The target is the HTH-type transcriptional repressor YtrA: MHDPAVRVDTTSQAPPYEQIRAQLAALIRTGRLTEGERLPTVRQLATDLGLAPGTVARAYRELESAKLIRTRRGAGTRVAALPPEPYPHDADQLNTLARDFTSTARALGADTEDILTAVRDALSPPPLPPPPTTERMAPRRPRRQSKPQT

The starting design is a 66-residue minibinder: GDSDADIEALYQAGMKEMDVVFAELEAAFRAAYGSGDDEKDDLLNEIFMELMRARMKELDELRENQ

Co-folded model of the target and the binder:
């Protein structure tokens, strides 16, 4: 049974429970798992992944706390109705994402202003095309052909 | 920060305790109902998640008091 779209990479720096949580959250947010859809039990997923049940249960508990899934008597564990545009639920989670992003961006050669500009652009609607200019000094890795077309 | 590793160790110890609880519940369910019954597997899951919620609340409170 291959059946969860979830995989755990034991060589990753991310702990297994966070890998499970992030992957399931992404499936729910992108609509690949839809409201009311059933998830495996903790036992079943732990067996499928070769992990301890506490590891899976921690991931499930965090998804429940974020209101992405619900476990109800007689109904099993299911995808919950998605909330409207969420506020950040925990500033520590936002801070963790920011640290991970900035660490990766610095490894790619971005400086502080590059990072701030990238975040600002991501938060805004698509900008009007700039005039022809060389002021866009981010390191250039042409990735557009391999990323947005898939 | 420095306390992040200590906090994670606190959560890992709690999860190890919950693994023992799960094994005991699973053994009791198998003795009572046998394996392969999906309805009883759901009940086990419901009970375990309820206990997990309580345990995580306790751990969260310990973290906040650190």
């Amino acid at each position: 049974m291959h059946d969860p779209a979830v995989r755990v990479d034991t060589t990753s720096q991310a702990p297994p429970y966070e890998q499970i949580r992030a992957q399931l959250a992404a499936l729910i947010r992108t609509g690949r798992l839809t409201e009311g859809e059933r998830l495996p039990t903790v036992r079943q997923l732990a067996t499928d992944l070769g992990l301890a049940p506490g590891t899976v249960a921690r991931a499930y508990r965090e998804l429940e706390s974020a209101k992405l899934i619900r476990t109800r008597r007689g109904a099993g564990t299911r995808v919950a109705a998605l909330p409207p545009e969420p506020y950040p639920h925990d500033a520590d989670q936002l801070n963790t994402l920011a640290r991970d992003f900035t660490s990766t961006a610095r490894a790619l050669g971005a400086d502080t202003e590059d990072i701030l500009t990238a975040v600002r652009d991501a938060l805004s609607p698509p900008p009007l095309p700039p005039p022809p200019t060389t002021e866009r000094m981010a390191p250039r890795r042409p990735r557009r052909q391999s990323k947005p077309q898939t | 920060g420095d306390s992040d590793a200590d906090i994670e160790a606190l959560y890992q110890a709690g999860m190890k305790e919950m693994d023992v609880v799960f094994a005991e519940l699973e053994a009791a369910f198998r003795a009572a109902y046998g394996s392969g019954d999906d309805e009883k597997d759901d009940l086990l899951n419901e009970i375990f998640m309820e206990l997990m919620r309580a345990r995580m609340k306790e751990l969260d409170e310990l973290r906040e008091n650190q």

The site on YtrA is largely helical. It offers small or nonpolar residues, including V42, P53, G54 and A57, among the arginines R38, R43, R58, R61 and R73. The binder meets it with two helices joined by a loop. Every structure and outcome described here is computed, and none is measured. Each trial makes a replacement in the current lead, the best design so far, which at first is the starting design.

Q: What does M49R do in the binder's second helix?

A: It brings a large predicted loss of affinity. M49 nestles against the target's A57, Y60, R61 and T71, whereas the arginine variant has no reliable bound pose. A likely reason is that a positive charge is costly in a snug spot suited to methionine, especially beside the target's R61.

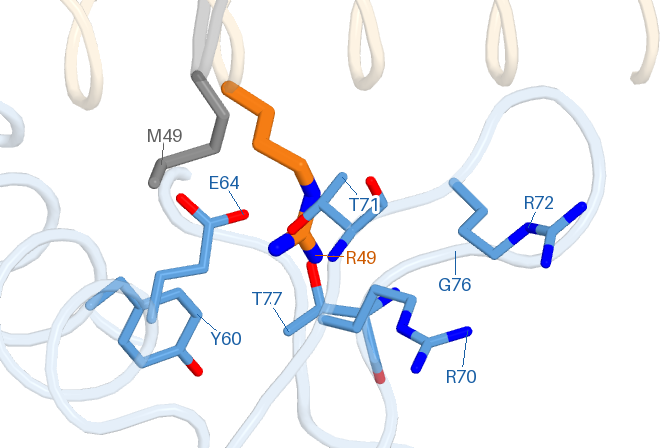
M49R, laid onto the earlier pose, with the old side chain gray, the new one orange and target residues, including Y60, E64 and T71, blue. The close-ups each come from a single predicted structure, whose polar contacts are dashed; the text follows the consensus of the predictions, so the two can differ.

Q: How does F22V fare in the first helix?

A: It is expected to reduce affinity sharply. The ring of F22 lies against the target's R43 and P53, and with valine the binder cannot be placed with confidence. Valine is also nonpolar, but probably too short to cover that surface.

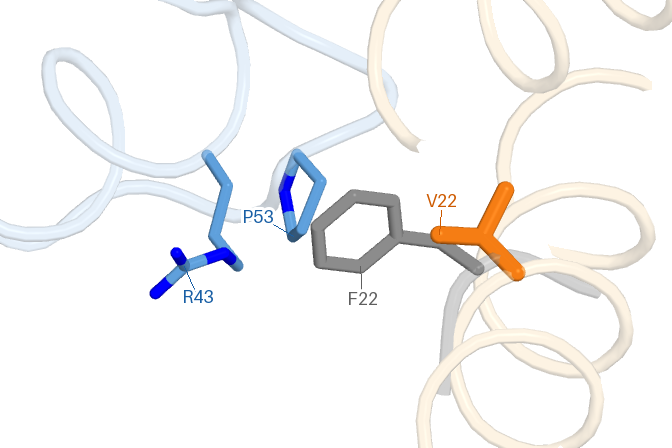
F22V beside the target's R43 and P53.

Q: What about Y11K, earlier in the same helix?

A: The predicted loss is large. Y11 rests against the target's R58, while lysine puts a positive charge near that arginine. A favorable meeting of aromatic ring and cation appears to give way to repulsion.

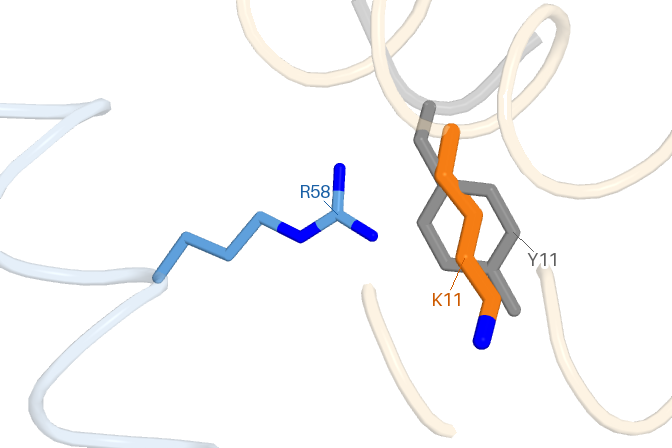
Y11K with the target's R58.

Q: What happens with D19Y, also in the first helix?

A: Affinity is expected to fall. D19 hydrogen-bonds to the backbone of the target's G54, and tyrosine merely leans on that glycine. The target's R58 also loses its salt bridge with binder E8 and its packing with Y11. A new contact between binder F48 and target P53 apparently cannot compensate.

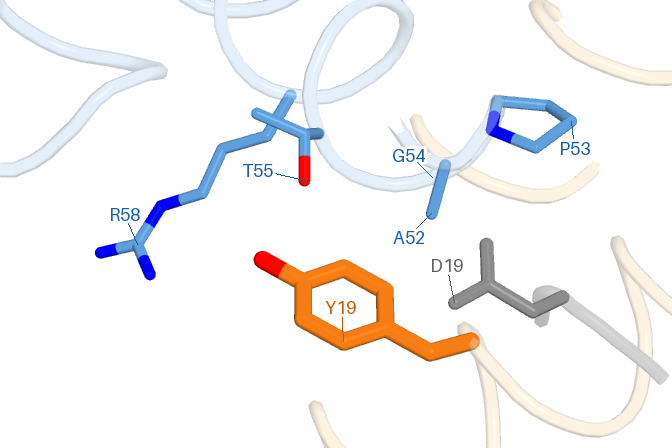
D19Y near the target's P53, G54 and R58.

Q: How does E46Q, an amide for an acid in the second helix, compare?

A: It gives a predicted loss. E46 lies along the target's T71, R72 and R73 and hydrogen-bonds to the G74 backbone. Glutamine keeps only the R73 contact, and binder D41 lets go of target T41. The charged carboxylate is probably the better partner for a backbone flanked by arginines.

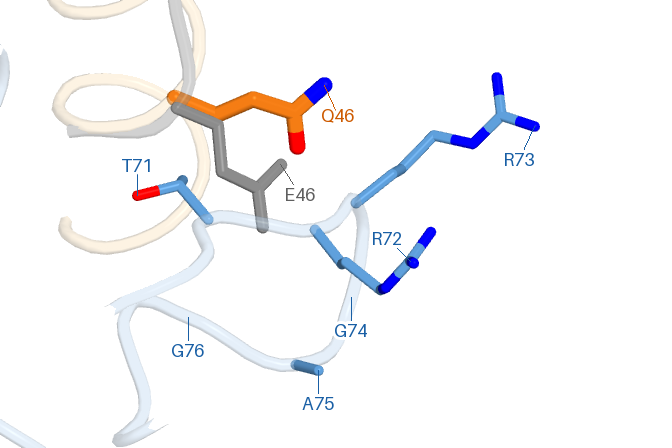
E46Q alongside the target segment from T71 to G76.

Q: What if D19R reverses the charge at binder position 19?

A: A steep drop in affinity is predicted. Where aspartate bonds to the backbone of the target's G54, arginine leaves the whole pose uncertain. Its side chain cannot accept a hydrogen bond as aspartate does, and its charge may be unwelcome on this basic surface.

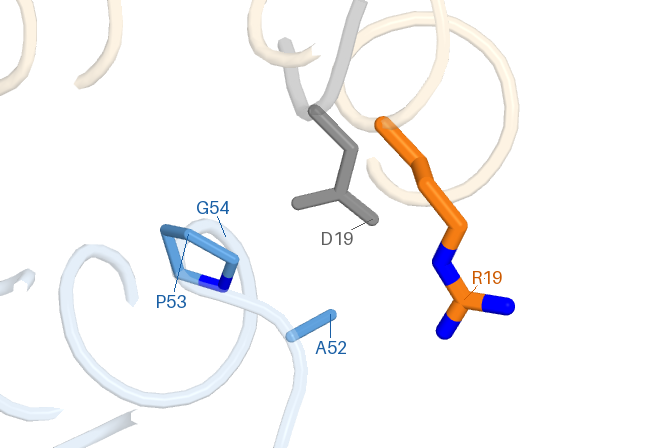
D19R with the target's A52, P53 and G54.

Q: And F22I, in the first helix?

A: This replacement is expected to reduce affinity greatly. No dependable pose emerges to replace the packing of F22 on the target's R43 and P53. Taken with valine, isoleucine suggests that hydrophobicity is not enough here: the broad ring may matter, and both substitutes branch near the backbone, which helices tend to dislike.

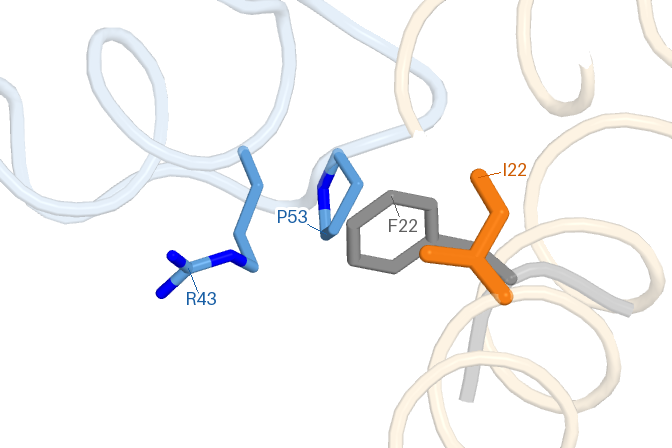
F22I next to the target's R43 and P53.

Q: What follows from M49G in the second helix?

A: A large predicted loss follows. Glycine has no side chain to fill methionine's place among the target's A57, Y60, R61 and T71, and the binding arrangement becomes uncertain. It may also loosen the helix. Both replacements at this position point to a need for nonpolar bulk.

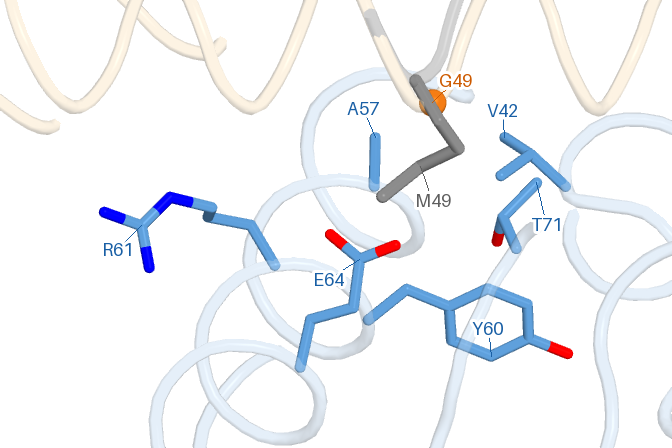
M49G, laid onto the earlier pose, with target residues including A57, Y60, R61 and T71.

Q: How does R53N, a turn further along, turn out?

A: It is expected to reduce affinity. R53 packs against the target's R61 and forms a salt bridge with E64. Short, neutral asparagine still touches R61 but gives up the bridge. Binder E50 gains a salt bridge to target R73, seemingly too little to make up the difference.

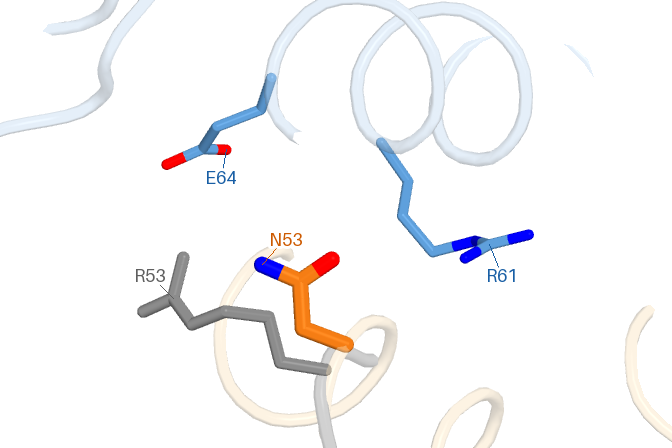
R53N by the target's R61 and E64, with the old binder laid onto the new pose.

Q: What is the effect of E26P in the first helix?

A: Predicted affinity falls a long way. E26 sits against the target's R43, and the proline variant finds no convincing placement. Proline lacks the backbone NH that a helix needs, so the damage may extend to the shape of the binder itself.

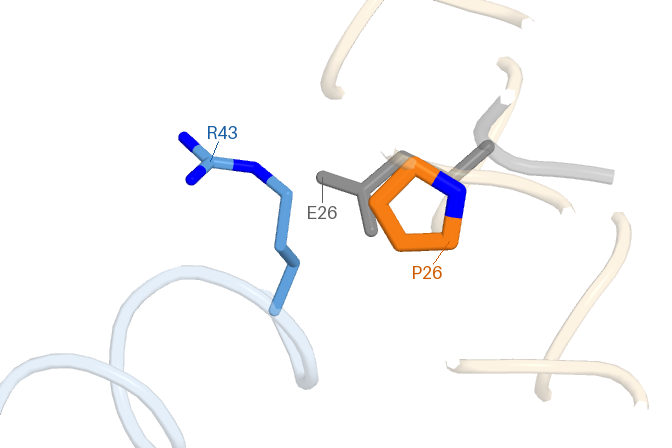
E26P and the target's R43.

Q: What does an aromatic ring do in the second helix, as in R53F?

A: It produces a large predicted loss. Phenylalanine keeps arginine's contact with the target's R61 but cannot pair with E64. Binder D41 also loses its hydrogen bond and packing with target T41, which may help explain why this costs more than asparagine.

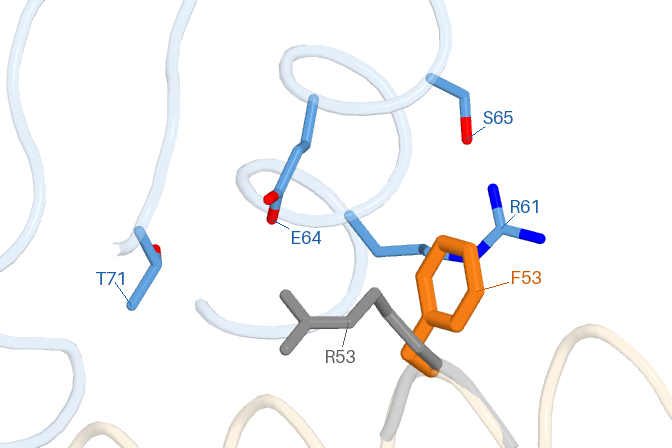
R53F among the target's R61, E64, S65 and T71.

Q: Where does F48L, in the same helix, stand against the current lead?

A: Far below it in predicted affinity. F48 presses on the target's V42 and A57, while leucine makes no lasting contact, and binder D41 again parts from target T41. The smaller side chain seems unable to reach this nonpolar patch.

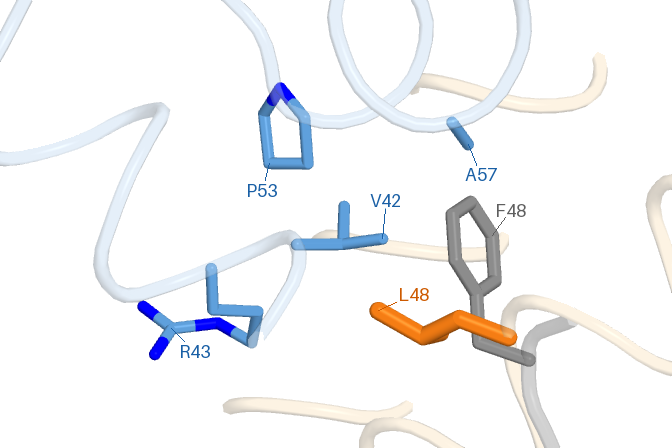
F48L with the target's V42, R43, P53 and A57.

Q: What comes of D19V in the first helix?

A: The result is a large predicted loss, with no trustworthy pose. Valine's side chain cannot make aspartate's hydrogen bond to the target's G54 backbone. Tyrosine, arginine and valine all fall short here, which suggests that a compact acceptor suits the position.

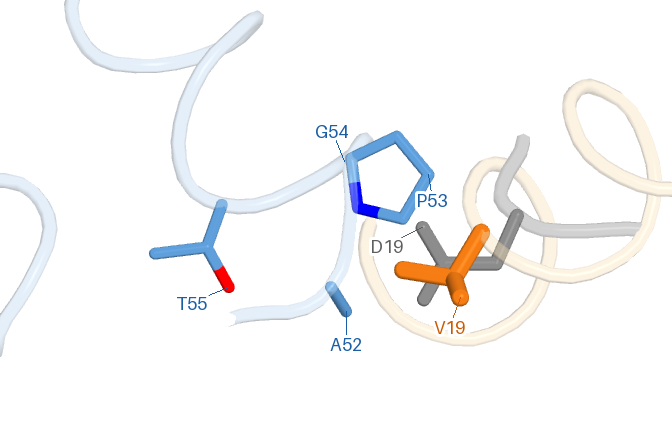
D19V, laid onto the earlier pose, near the target's A52, P53, G54 and T55.

Q: How does the second helix take R53W?

A: Affinity is expected to drop substantially. Arginine's contacts with the target's R61 and E64 give way to an unsettled pose. None of the replacements at this position can form the E64 salt bridge, a plausible shared cause, and tryptophan's bulk may add crowding.

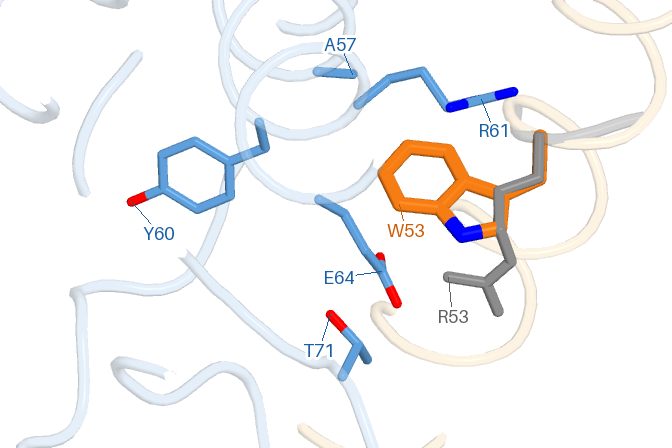
R53W with target residues including Y60, R61 and E64.

Q: What does L51K change in the second helix?

A: It brings a predicted gain, and this variant becomes the current lead. Neither leucine nor lysine holds a steady contact with the target, so the contacts do not explain the result. Lysine may simply be more comfortable facing water. K51 is carried forward.

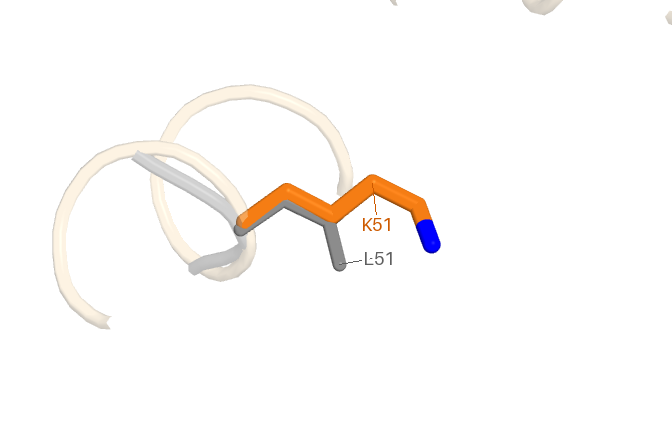
L51K, with the old binder laid onto the new pose and no target residue near enough to draw.

Q: What about M52H, next door?

A: It is expected to reduce affinity markedly. In the current lead, M52 touches the target's A57 and R58. Histidine keeps both and adds R61, while binder M15 picks up target T55. Extra contacts need not be better ones: a rigid, polar ring may suit this surface less well than flexible, nonpolar methionine.

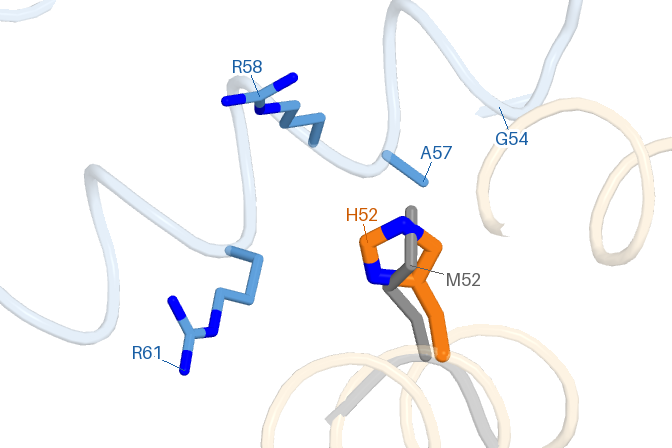
M52H amid the target's G54, A57, R58 and R61.

Q: How does G36I play out in the loop between the binder's helices?

A: It is expected to enhance affinity, and it joins L51K in the current lead. Glycine has no stable contact, whereas isoleucine rests on the target's R43, as binder D41 now does too. Covering the arginine's long side chain plausibly outweighs the costs: binder R30 sits close to the like-charged R43, and M52 slips off target R58.

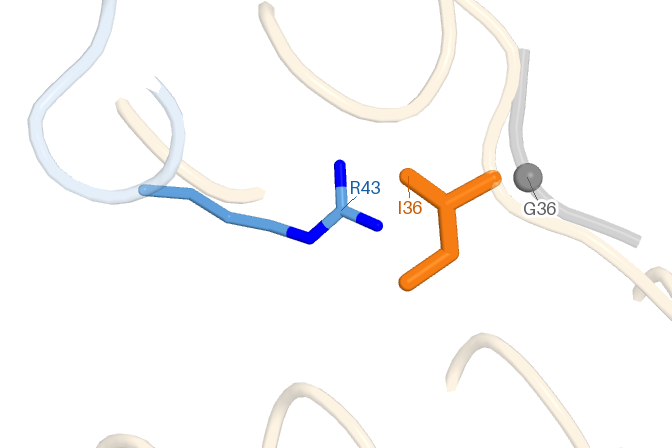
G36I beside the target's R43.

Q: What does D2Y do at the start of the first helix?

A: Predicted affinity is essentially unchanged, so the current lead keeps D2. Neither residue engages the target consistently, which fits a position outside the interface. Binder M52 regains its contact with target R58, to no evident benefit.

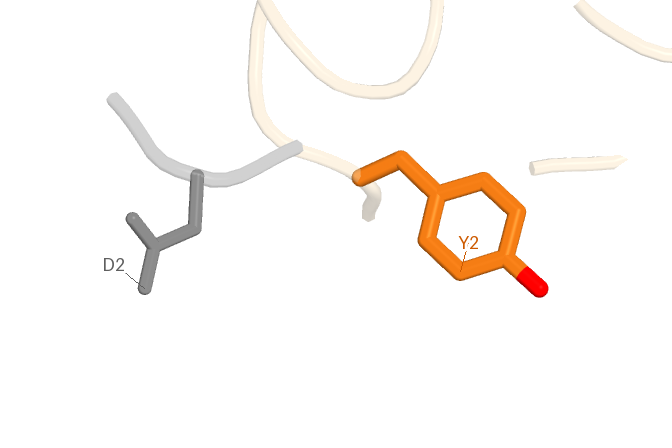
D2Y, with the old binder laid onto the new pose and no target residue within drawing range.

The best design of the series carries L51K and G36I and ranks far above the start in predicted affinity: GDSDADIEALYQAGMKEMDVVFAELEAAFRAAYGSIDDEKDDLLNEIFMEKMRARMKELDELRENQ

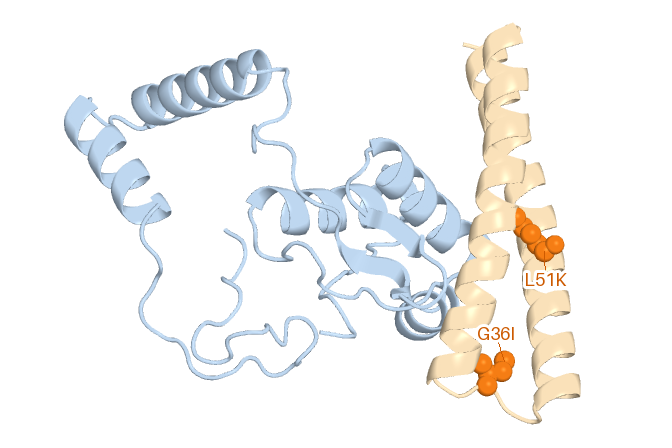
The final complex, with the target pale blue, the binder pale orange and the side chains that differ from the start as orange spheres.

This design has a confidently modelled interface, and the predictions favor well-fitted nonpolar side chains at its center. That means phenylalanine at binder position 22, against the target's R43 and P53, and at 48, against V42 and A57. Methionines at 49 and 52 cover the target's surface around A57 and R61. Smaller residues in place of the rings, or glycine and polar residues in place of the methionines, bring large predicted losses.

Around that center, the predictions favor specific polar partners: binder D19 and E46 for the target backbone at G54 and G74, and binder R53 for the target's E64. The target's arginines appear to welcome both opposite charge and packing. Its R58 meets the binder's E8 and Y11, its R43 meets E26, D41 and I36, and its R38 pairs with D42. Binder N45 adds hydrogen bonds to target T77 and the V42 backbone, though no trial tests E8, D41, D42 or N45 directly.

Away from the contacts, lysine is preferred to leucine at binder position 51. The predictions argue against a positive charge at 11 or 19, a proline at helical position 26, and replacements that surrender the hydrogen bonds to the target's backbone or the salt bridge to its E64.